Mutating a helical minibinder against a bacterial DUF2958 protein

The target, a bacterial DUF2958 domain-containing protein (possibly one domain of it): MNSITSAALDQLPLSEIERVTFYKRDELTTDLISCEVCAANRDWFFHEEAQGWQLLLNHLAALPGFDADWFAAVSQPPFERSETIAYQRQ

The starting design, a minibinder of 88 residues: MSEEEREFMRRLMEKLRRMLREKVKREGRFTLRIAYEVRRYMVREVREFVKGIKDPYEKYFLSKEIIREFVKLLIEIFEEDLRRRLSQ

Predicted starting complex, target first:
């Protein structure tokens, strides 16, 4: 998804979110953070270069127990495939 | 970006350019395998350099600047090789 709007996020209410995973893939020309949001009946996929990425992050930060240290966990080391679960509904 | 980071970037890119040119000359053409081999070296050097940086945001954004410069370098070497081969 290349554009994230407030309207799109209204279709992803916090109460429906079951898991939030940040990850990087090992690619020749990029070191790009992506986000998978697993909701009740649908998975959402975003990447950090999408317009509105900060809107998504602000939205997810309101989840109870959302991991405030997710960026440090997923971003390091440079250029390595990585994955961190920032939120998991109990 | 600090003076130390700028100097590291300059020295790294100079080294990567030499490596790319030598590998292209040895193999006779630019290939994706060459690009991946030089990227692997770049990744090792960057990871070693950023060990001295504590802020994960600083590490990440420096790495993104480096990959941008690497991509420019790959394009430069590809075009150089294409011109050489078309002139033969």
């Amino acid at each position: 998804m290349n554009s994230i709007t407030s309207a799109a996020l209204d279709q992803l209410p916090l109460s429906e979110i079951e898991r939030v995973t940040f990850y990087k893939r090992d690619e020749l020309t990029t070191d790009l953070i992506s986000c998978e949001v697993c909701a009740a009946n649908r998975d959402w996929f975003f990447h950090e270069e999408a317009q509105g990425w900060q809107l998504l992050l602000n939205h997810l930060a309101a989840l109870p127990g959302f991991d405030a240290d997710w960026f440090a966990a997923v971003s390091q080391p440079p250029f390595e495939r990585s994955e961190t679960i920032a939120y998991q509904r109990q | 970006m600090s003076e130390e980071e700028r100097e590291f970037m300059r020295r790294l890119m100079e080294k990567l350019r030499r490596m790319l040119r030598e590998k292209v000359k040895r193999e006779g053409r630019f290939t994706l395998r060459i690009a991946y081999e030089v990227r692997r070296y770049m990744v090792r050097e960057v990871r070693e350099f950023v060990k001295g940086i504590k802020d994960p945001y600083e590490k990440y954004f420096l790495s993104k600047e480096i990959i941008r410069e690497f991509v420019k370098l790959l394009i430069e070497i590809f075009e150089e090789d294409l011109r050489r081969r078309l002139s033969q």

The site on the target consisted mostly of loops: a stretch from Asp26 to Ile33, the acidic pair Glu48 and Glu49, and a segment from Gln76 to Glu80 containing Pro77, Pro78 and Phe79. Phe71, Ala72 and Ser75 added a helical patch. The binder faced this surface with its second and third helices.

All structures and effects described here were predicted by computation, and none was checked by experiment. Each variant introduced mutations into the baseline, the best binder up to that point.

1. Changing tyrosine 36 to asparagine, arginine 39 to glutamine and tyrosine 57 to serine greatly reduced predicted binding. In the baseline, the tyrosines lay against the target's Leu28 and Phe71, respectively, while the arginine paired with Asp26 and hydrogen-bonded to the backbone of Glu27 and Leu28. The variant could not be placed reliably on the target. Losing two rings and a charge together was a plausible cause.

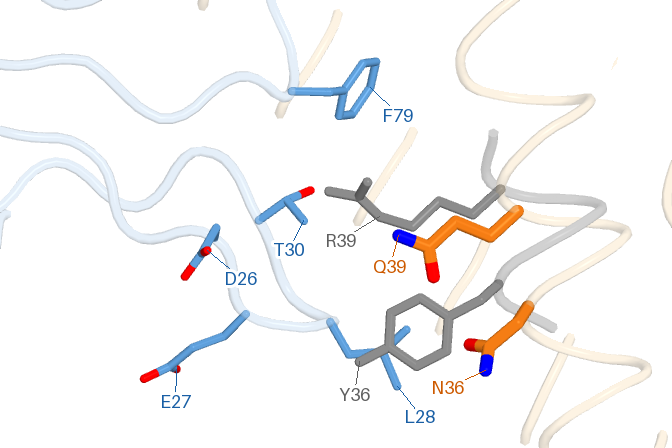
Arginine 39 to glutamine and tyrosine 36 to asparagine near target Asp26, Glu27 and Leu28, with old side chains gray, new ones orange and target residues blue. In every panel, a dashed line is a polar contact in that particular model; a bond that most other predictions lack is treated as absent in the text.

2. A variant taking arginine 39 to glutamine, tyrosine 60 to asparagine and lysine 64 to isoleucine came out far behind in the prediction. The binder's Tyr60 had touched the target's Ile33, Phe71 and Ser75 and hydrogen-bonded to Glu48 and the Asp31 backbone. Its Lys64 had formed salt bridges with target Glu48 and Glu49. No dependable binding arrangement emerged, and the loss could not be assigned to one mutation.

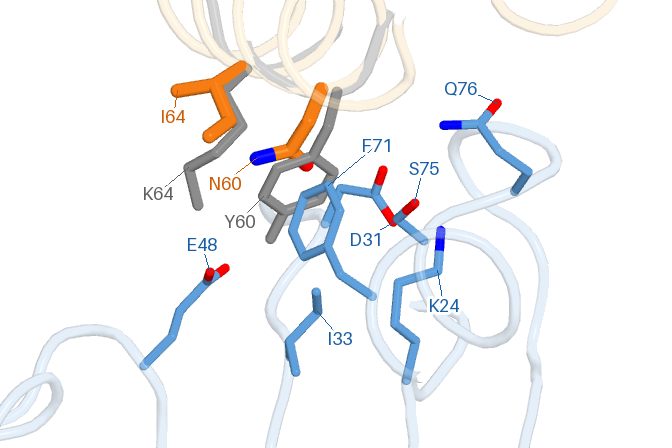
Tyrosine 60 to asparagine and lysine 64 to isoleucine, overlaid on the earlier design's pose, near target Asp31, Ile33, Glu48 and Phe71.

3. With valine 43 to methionine, tyrosine 57 to phenylalanine and lysine 64 to arginine, computed binding went down. The original side chains had met the target's Phe79, Phe71 and acidic pair, respectively. Although each mutation kept the broad chemical character, the complex became uncertain, leaving no new contacts to explain the result.

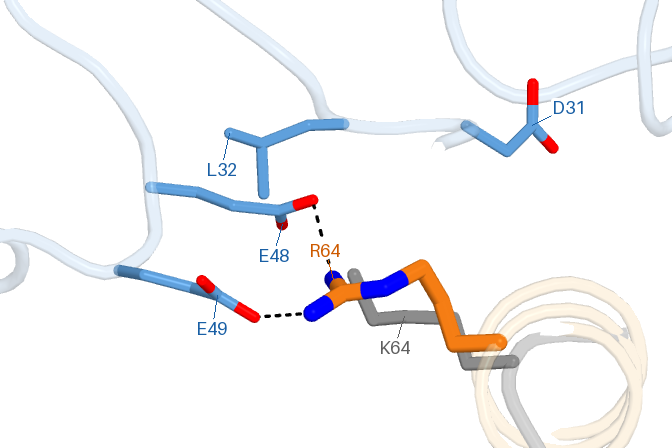
Lysine 64 to arginine beside target Glu48 and Glu49.

4. Mutating proline 56 to leucine, serine 63 to methionine and isoleucine 67 to leucine left predicted binding about unchanged, and the baseline stayed. On the third helix, Leu67 added contacts with the target's Thr30 and Asp31, Met63 added Asp31 and Pro78, and Leu56 traded Phe71 for Gln76. Losses elsewhere may have cancelled these additions: the binder's Val50 and Lys59 left the target, and its Tyr60 lost a hydrogen bond to the target backbone.

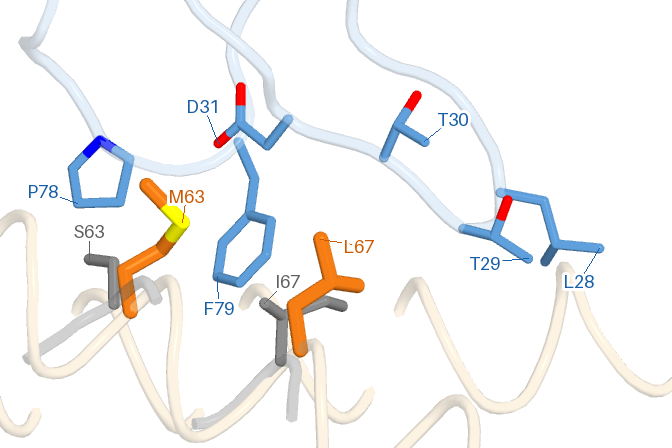
Isoleucine 67 to leucine and serine 63 to methionine among target Thr29, Thr30, Asp31, Pro78 and Phe79.

5. Proline 56 to glutamine, on its own, made predicted binding weaker. The proline had rested against the target's Phe71 and Ala72, whereas glutamine only grazed Phe71, Ser75 and Gln76. A compact nonpolar ring probably suited this patch better than a flexible polar chain.

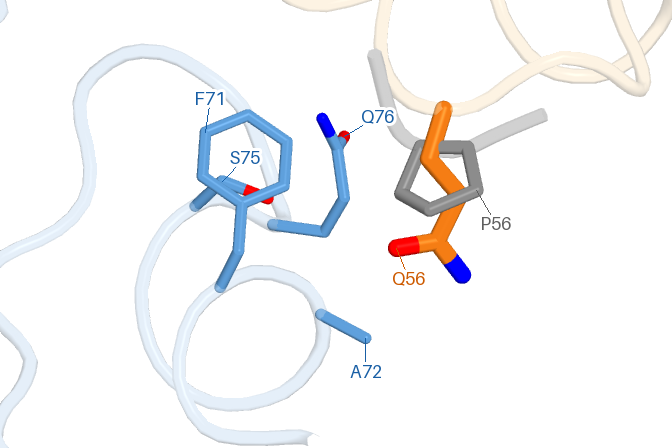
Proline 56 to glutamine near target Phe71, Ala72, Ser75 and Gln76.

6. Combining proline 56 to tyrosine, tyrosine 57 to methionine and lysine 64 to valine brought a large predicted loss. The first two mutations altered side chains lying on the target's Phe71, and the third removed the charge facing its Glu48 and Glu49. Either kind of change could have mattered, but the variant had no trustworthy bound structure to inspect.

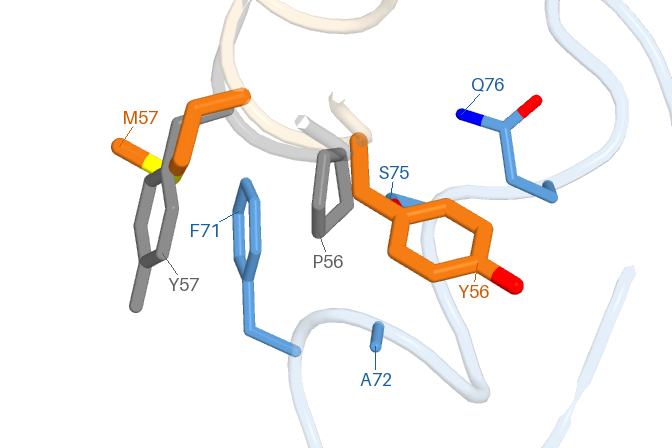
Proline 56 to tyrosine and tyrosine 57 to methionine beside target Phe71 and Ala72.

7. After leucine 32 to lysine, arginine 47 to glutamate and lysine 64 to leucine, computed binding fell sharply. The binder's Leu32 had only brushed the target, but its Arg47 had lain on target Pro77, hydrogen-bonded to the backbone of Pro78 and Phe79, and paired with Glu80. A glutamate there might repel Glu80, and leucine could not replace the salt bridges at position 64. The variant's placement was too uncertain to confirm either idea.

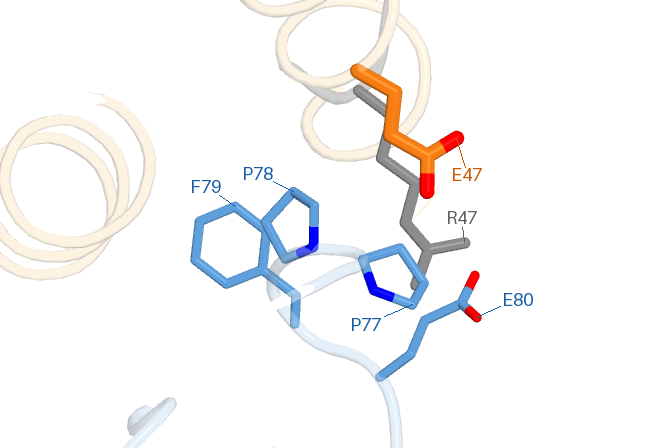
Arginine 47 to glutamate near target Pro77, Pro78, Phe79 and Glu80.

8. Isoleucine 67 to leucine, on its own, improved predicted binding and gave a new baseline. Leucine kept the contacts with the target's Thr29 and Phe79 and also reached Thr30 and Asp31, while binder Ser63 gained contact with target Pro78. Moving the branch one carbon outward apparently gave a better fit between the loops. This also suggested that the other two mutations in variant 4 had together offset a useful change.

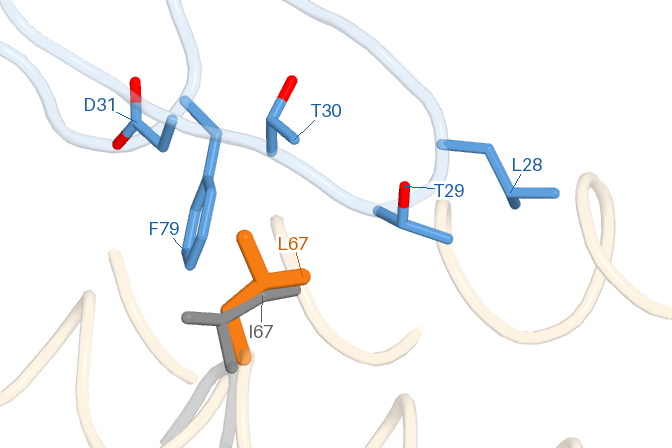
Isoleucine 67 to leucine among target Thr29, Thr30, Asp31 and Phe79.

9. A variant taking arginine 39 to lysine, tyrosine 60 to histidine and lysine 64 to glutamine came out ahead in the prediction, and all three mutations were carried forward. Lys39 reproduced the arginine's contacts with the target's Asp26, Glu27 and Leu28. The smaller ring of His60 kept the tyrosine's packing and its hydrogen bond to target Glu48, but lost those to the backbone of Asp31 and Ile33. Gln64 gave up the lysine's salt bridges and bonded to that Asp31 backbone instead. These exchanges did not clearly explain the gain, and no single mutation could be credited.

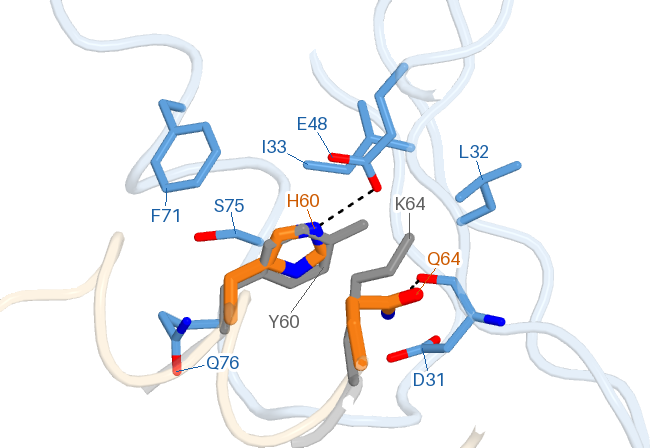
Tyrosine 60 to histidine and lysine 64 to glutamine near target Asp31, Ile33, Glu48 and Phe71.

10. With valine 43 to threonine and serine 87 to leucine, computed binding went up, and both joined the baseline. Threonine, close to valine in shape, still sat against the target's Phe79, and the nearby binder residues Val46 and Arg47 gained packing against target Pro78. Binder Pro56 lost a backbone hydrogen bond to target Gln76. Position 87 made no lasting target contact before or after, but an indirect contribution could not be excluded.

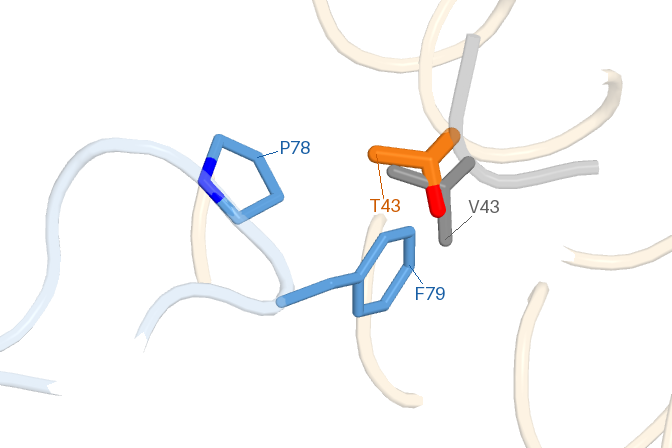
Valine 43 to threonine beside target Pro78 and Phe79.

11. Changing leucine 67 to glutamine reduced predicted binding. Glutamine formed hydrogen bonds to the backbone of the target's Leu28 and Thr29 but no longer touched Asp31. The binder also lost the packing of Ser63 on target Phe79 and a hydrogen bond that its Gln64 had by then formed with target Glu48. The new polar contacts seemingly did not repay the loss of leucine's nonpolar fit.

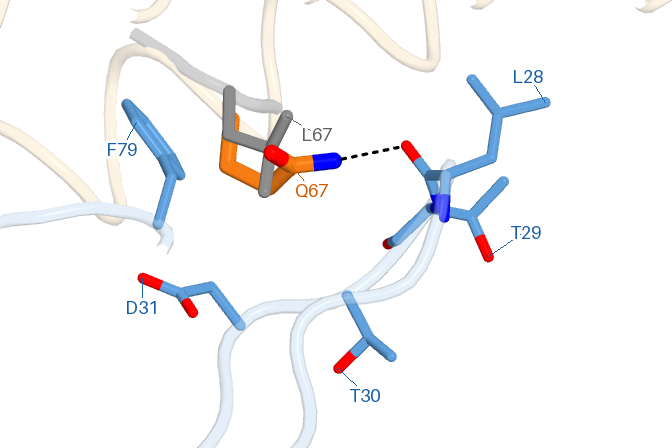
Leucine 67 to glutamine among target Leu28, Thr29, Thr30, Asp31 and Phe79.

12. Arginine 47 to tyrosine, together with phenylalanine 70 to isoleucine, made predicted binding much weaker. Tyrosine still covered the target's Pro77 and Pro78, but the backbone hydrogen bonds and the salt bridge to Glu80 were gone. Those were a likely source of the loss. Binder Phe70 had hardly reached target Leu28, although replacing it could have disturbed the binder's own packing.

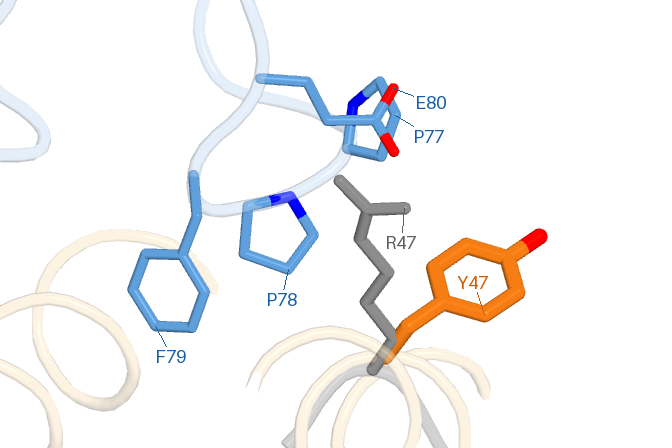
Arginine 47 to tyrosine near target Pro77, Pro78, Phe79 and Glu80.

13. Tyrosine 36 to isoleucine, leucine 67 to lysine and arginine 68 to lysine put the variant far behind in the prediction. Ile36 lost touch with the target's Leu28. Lys67 bonded to the target backbone at Glu27, Leu28 and Thr30, while binder Lys39 lost its own bonds to the first two. The lysines may have competed for this loop, and new salt bridges, including one from Lys68 to target Glu49, did not rescue the variant.

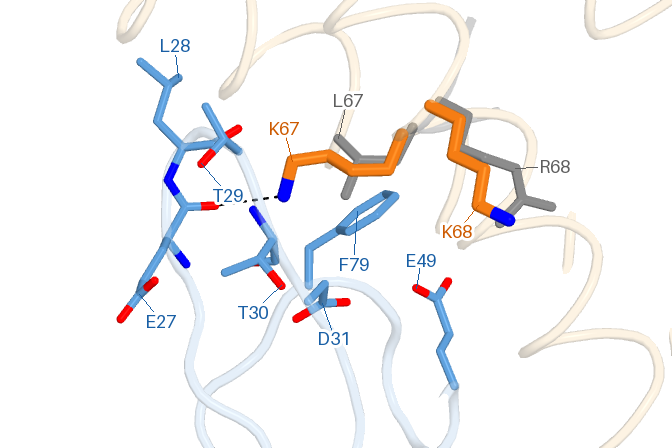
Leucine 67 to lysine and arginine 68 to lysine near target Glu27, Leu28, Thr30 and Glu49.

14. The single mutation threonine 43 to tryptophan caused a large predicted loss. Tryptophan touched the target's Phe79 and Glu80 and hydrogen-bonded to the Pro78 backbone. However, binder Arg47 lost its bond to that same proline, and binder Ser63 no longer lay against it. The bulky ring probably disrupted a better arrangement of its neighbours.

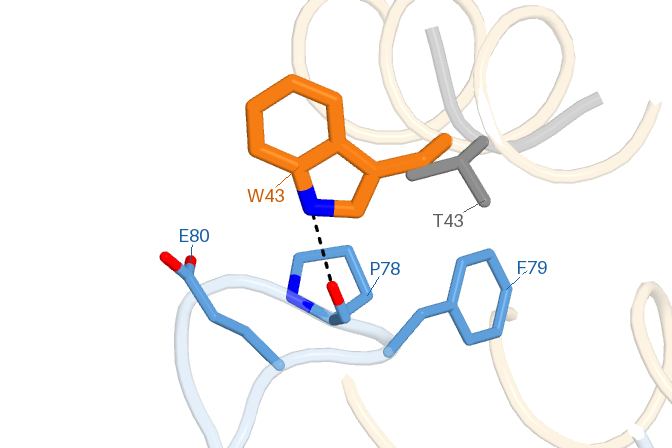
Threonine 43 to tryptophan beside target Pro78, Phe79 and Glu80.

15. Mutating threonine 43 to lysine, valine 46 to alanine and leucine 67 to lysine sent computed binding steeply down. Lys43 paired with the target's Asp26 and Lys67 with its Asp31. Meanwhile, position 67 lost target Phe79, position 46 lost target Pro78, and binder Arg47 stopped packing against both prolines of that loop. Added charge pairs appeared to be a poor exchange for this nonpolar contact.

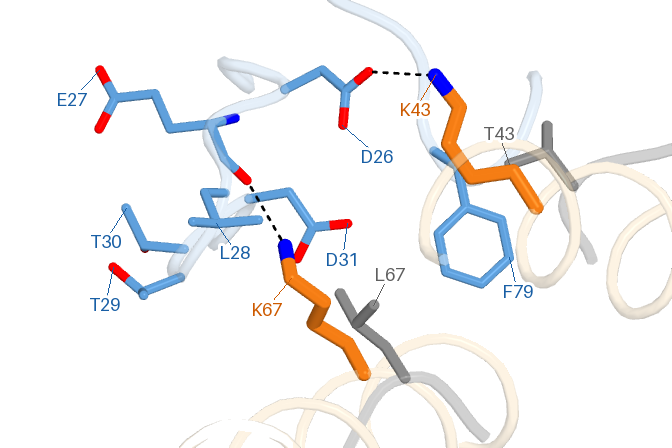
Leucine 67 to lysine and threonine 43 to lysine near target Asp26, Asp31 and Phe79.

16. Reverting glutamine 64 to lysine left predicted binding essentially level, so glutamine stayed. Lysine restored the salt bridges with the target's Glu48 and Glu49 in place of glutamine's hydrogen bonds to Glu48 and the Asp31 backbone. The two sets of polar contacts seemed about equally useful in this setting.

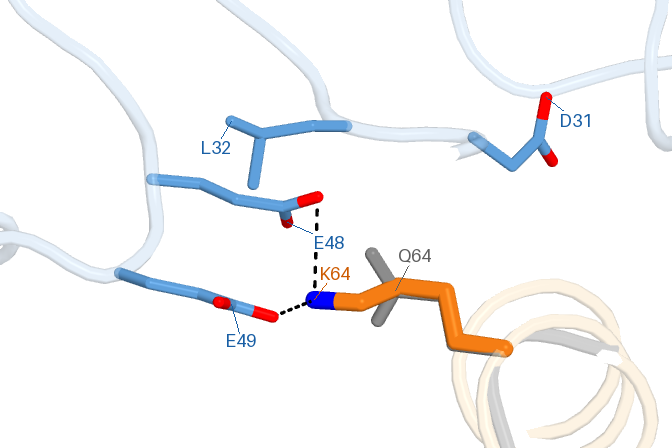
Glutamine 64 to lysine near target Asp31, Glu48 and Glu49.

17. With threonine 43 to serine, predicted binding was weaker. Serine still touched the target's Phe79, but binder Arg47 lost its salt bridge to target Glu80. Threonine's extra methyl group may have helped hold this part of the interface in position.

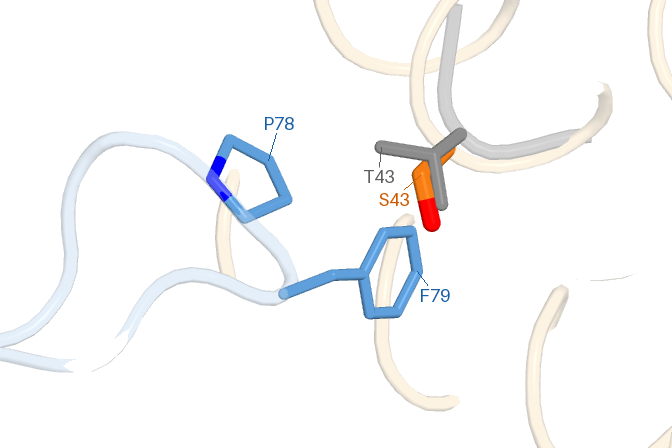
Threonine 43 to serine beside target Pro78 and Phe79.

The best design overall was variant 10, which came out far ahead of the start in the prediction and had a confidently modelled interface. It carried arginine 39 to lysine, valine 43 to threonine, tyrosine 60 to histidine, lysine 64 to glutamine, isoleucine 67 to leucine and serine 87 to leucine.

Its sequence: MSEEEREFMRRLMEKLRRMLREKVKREGRFTLRIAYEVKRYMTREVREFVKGIKDPYEKHFLSQEILREFVKLLIEIFEEDLRRRLLQ

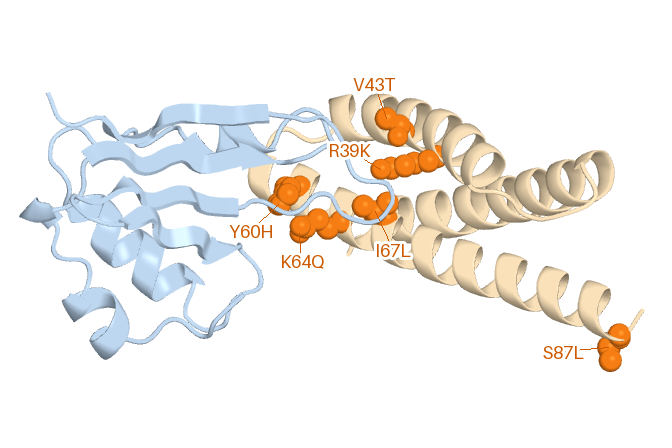
The whole final complex, with the target pale blue, the binder pale orange and the side chains that differ from the start as orange spheres.

Against this target, the predictions favored a close fit around its Pro78 and Phe79, supplied by the binder's Met42, Thr43, Val46, Val50, Ser63 and Leu67. Position 67 gave the clearest lesson, with leucine ahead of both isoleucine and glutamine. Position 43 favored a small branched side chain, with threonine ahead of serine and far ahead of tryptophan.

The favored design also held the backbones of two target loops with long, positively charged side chains at binder positions 39 and 47. It covered target Leu28 with Tyr36, and target Phe71 with Pro56 and Tyr57. Facing target Glu48, it had a ring able to hydrogen-bond at position 60 and accepted either glutamine or lysine at 64. Apart from positions 56 and 64, these preferences rested on combined mutations and were less certain.

The predictions disfavored glutamine at 56, along with combinations that put lysine at 67, placed a nonpolar residue at 64 or removed the positive charge at 39 or 47. They also argued against adding hydrogen bonds or salt bridges at the cost of existing packing and backbone contacts.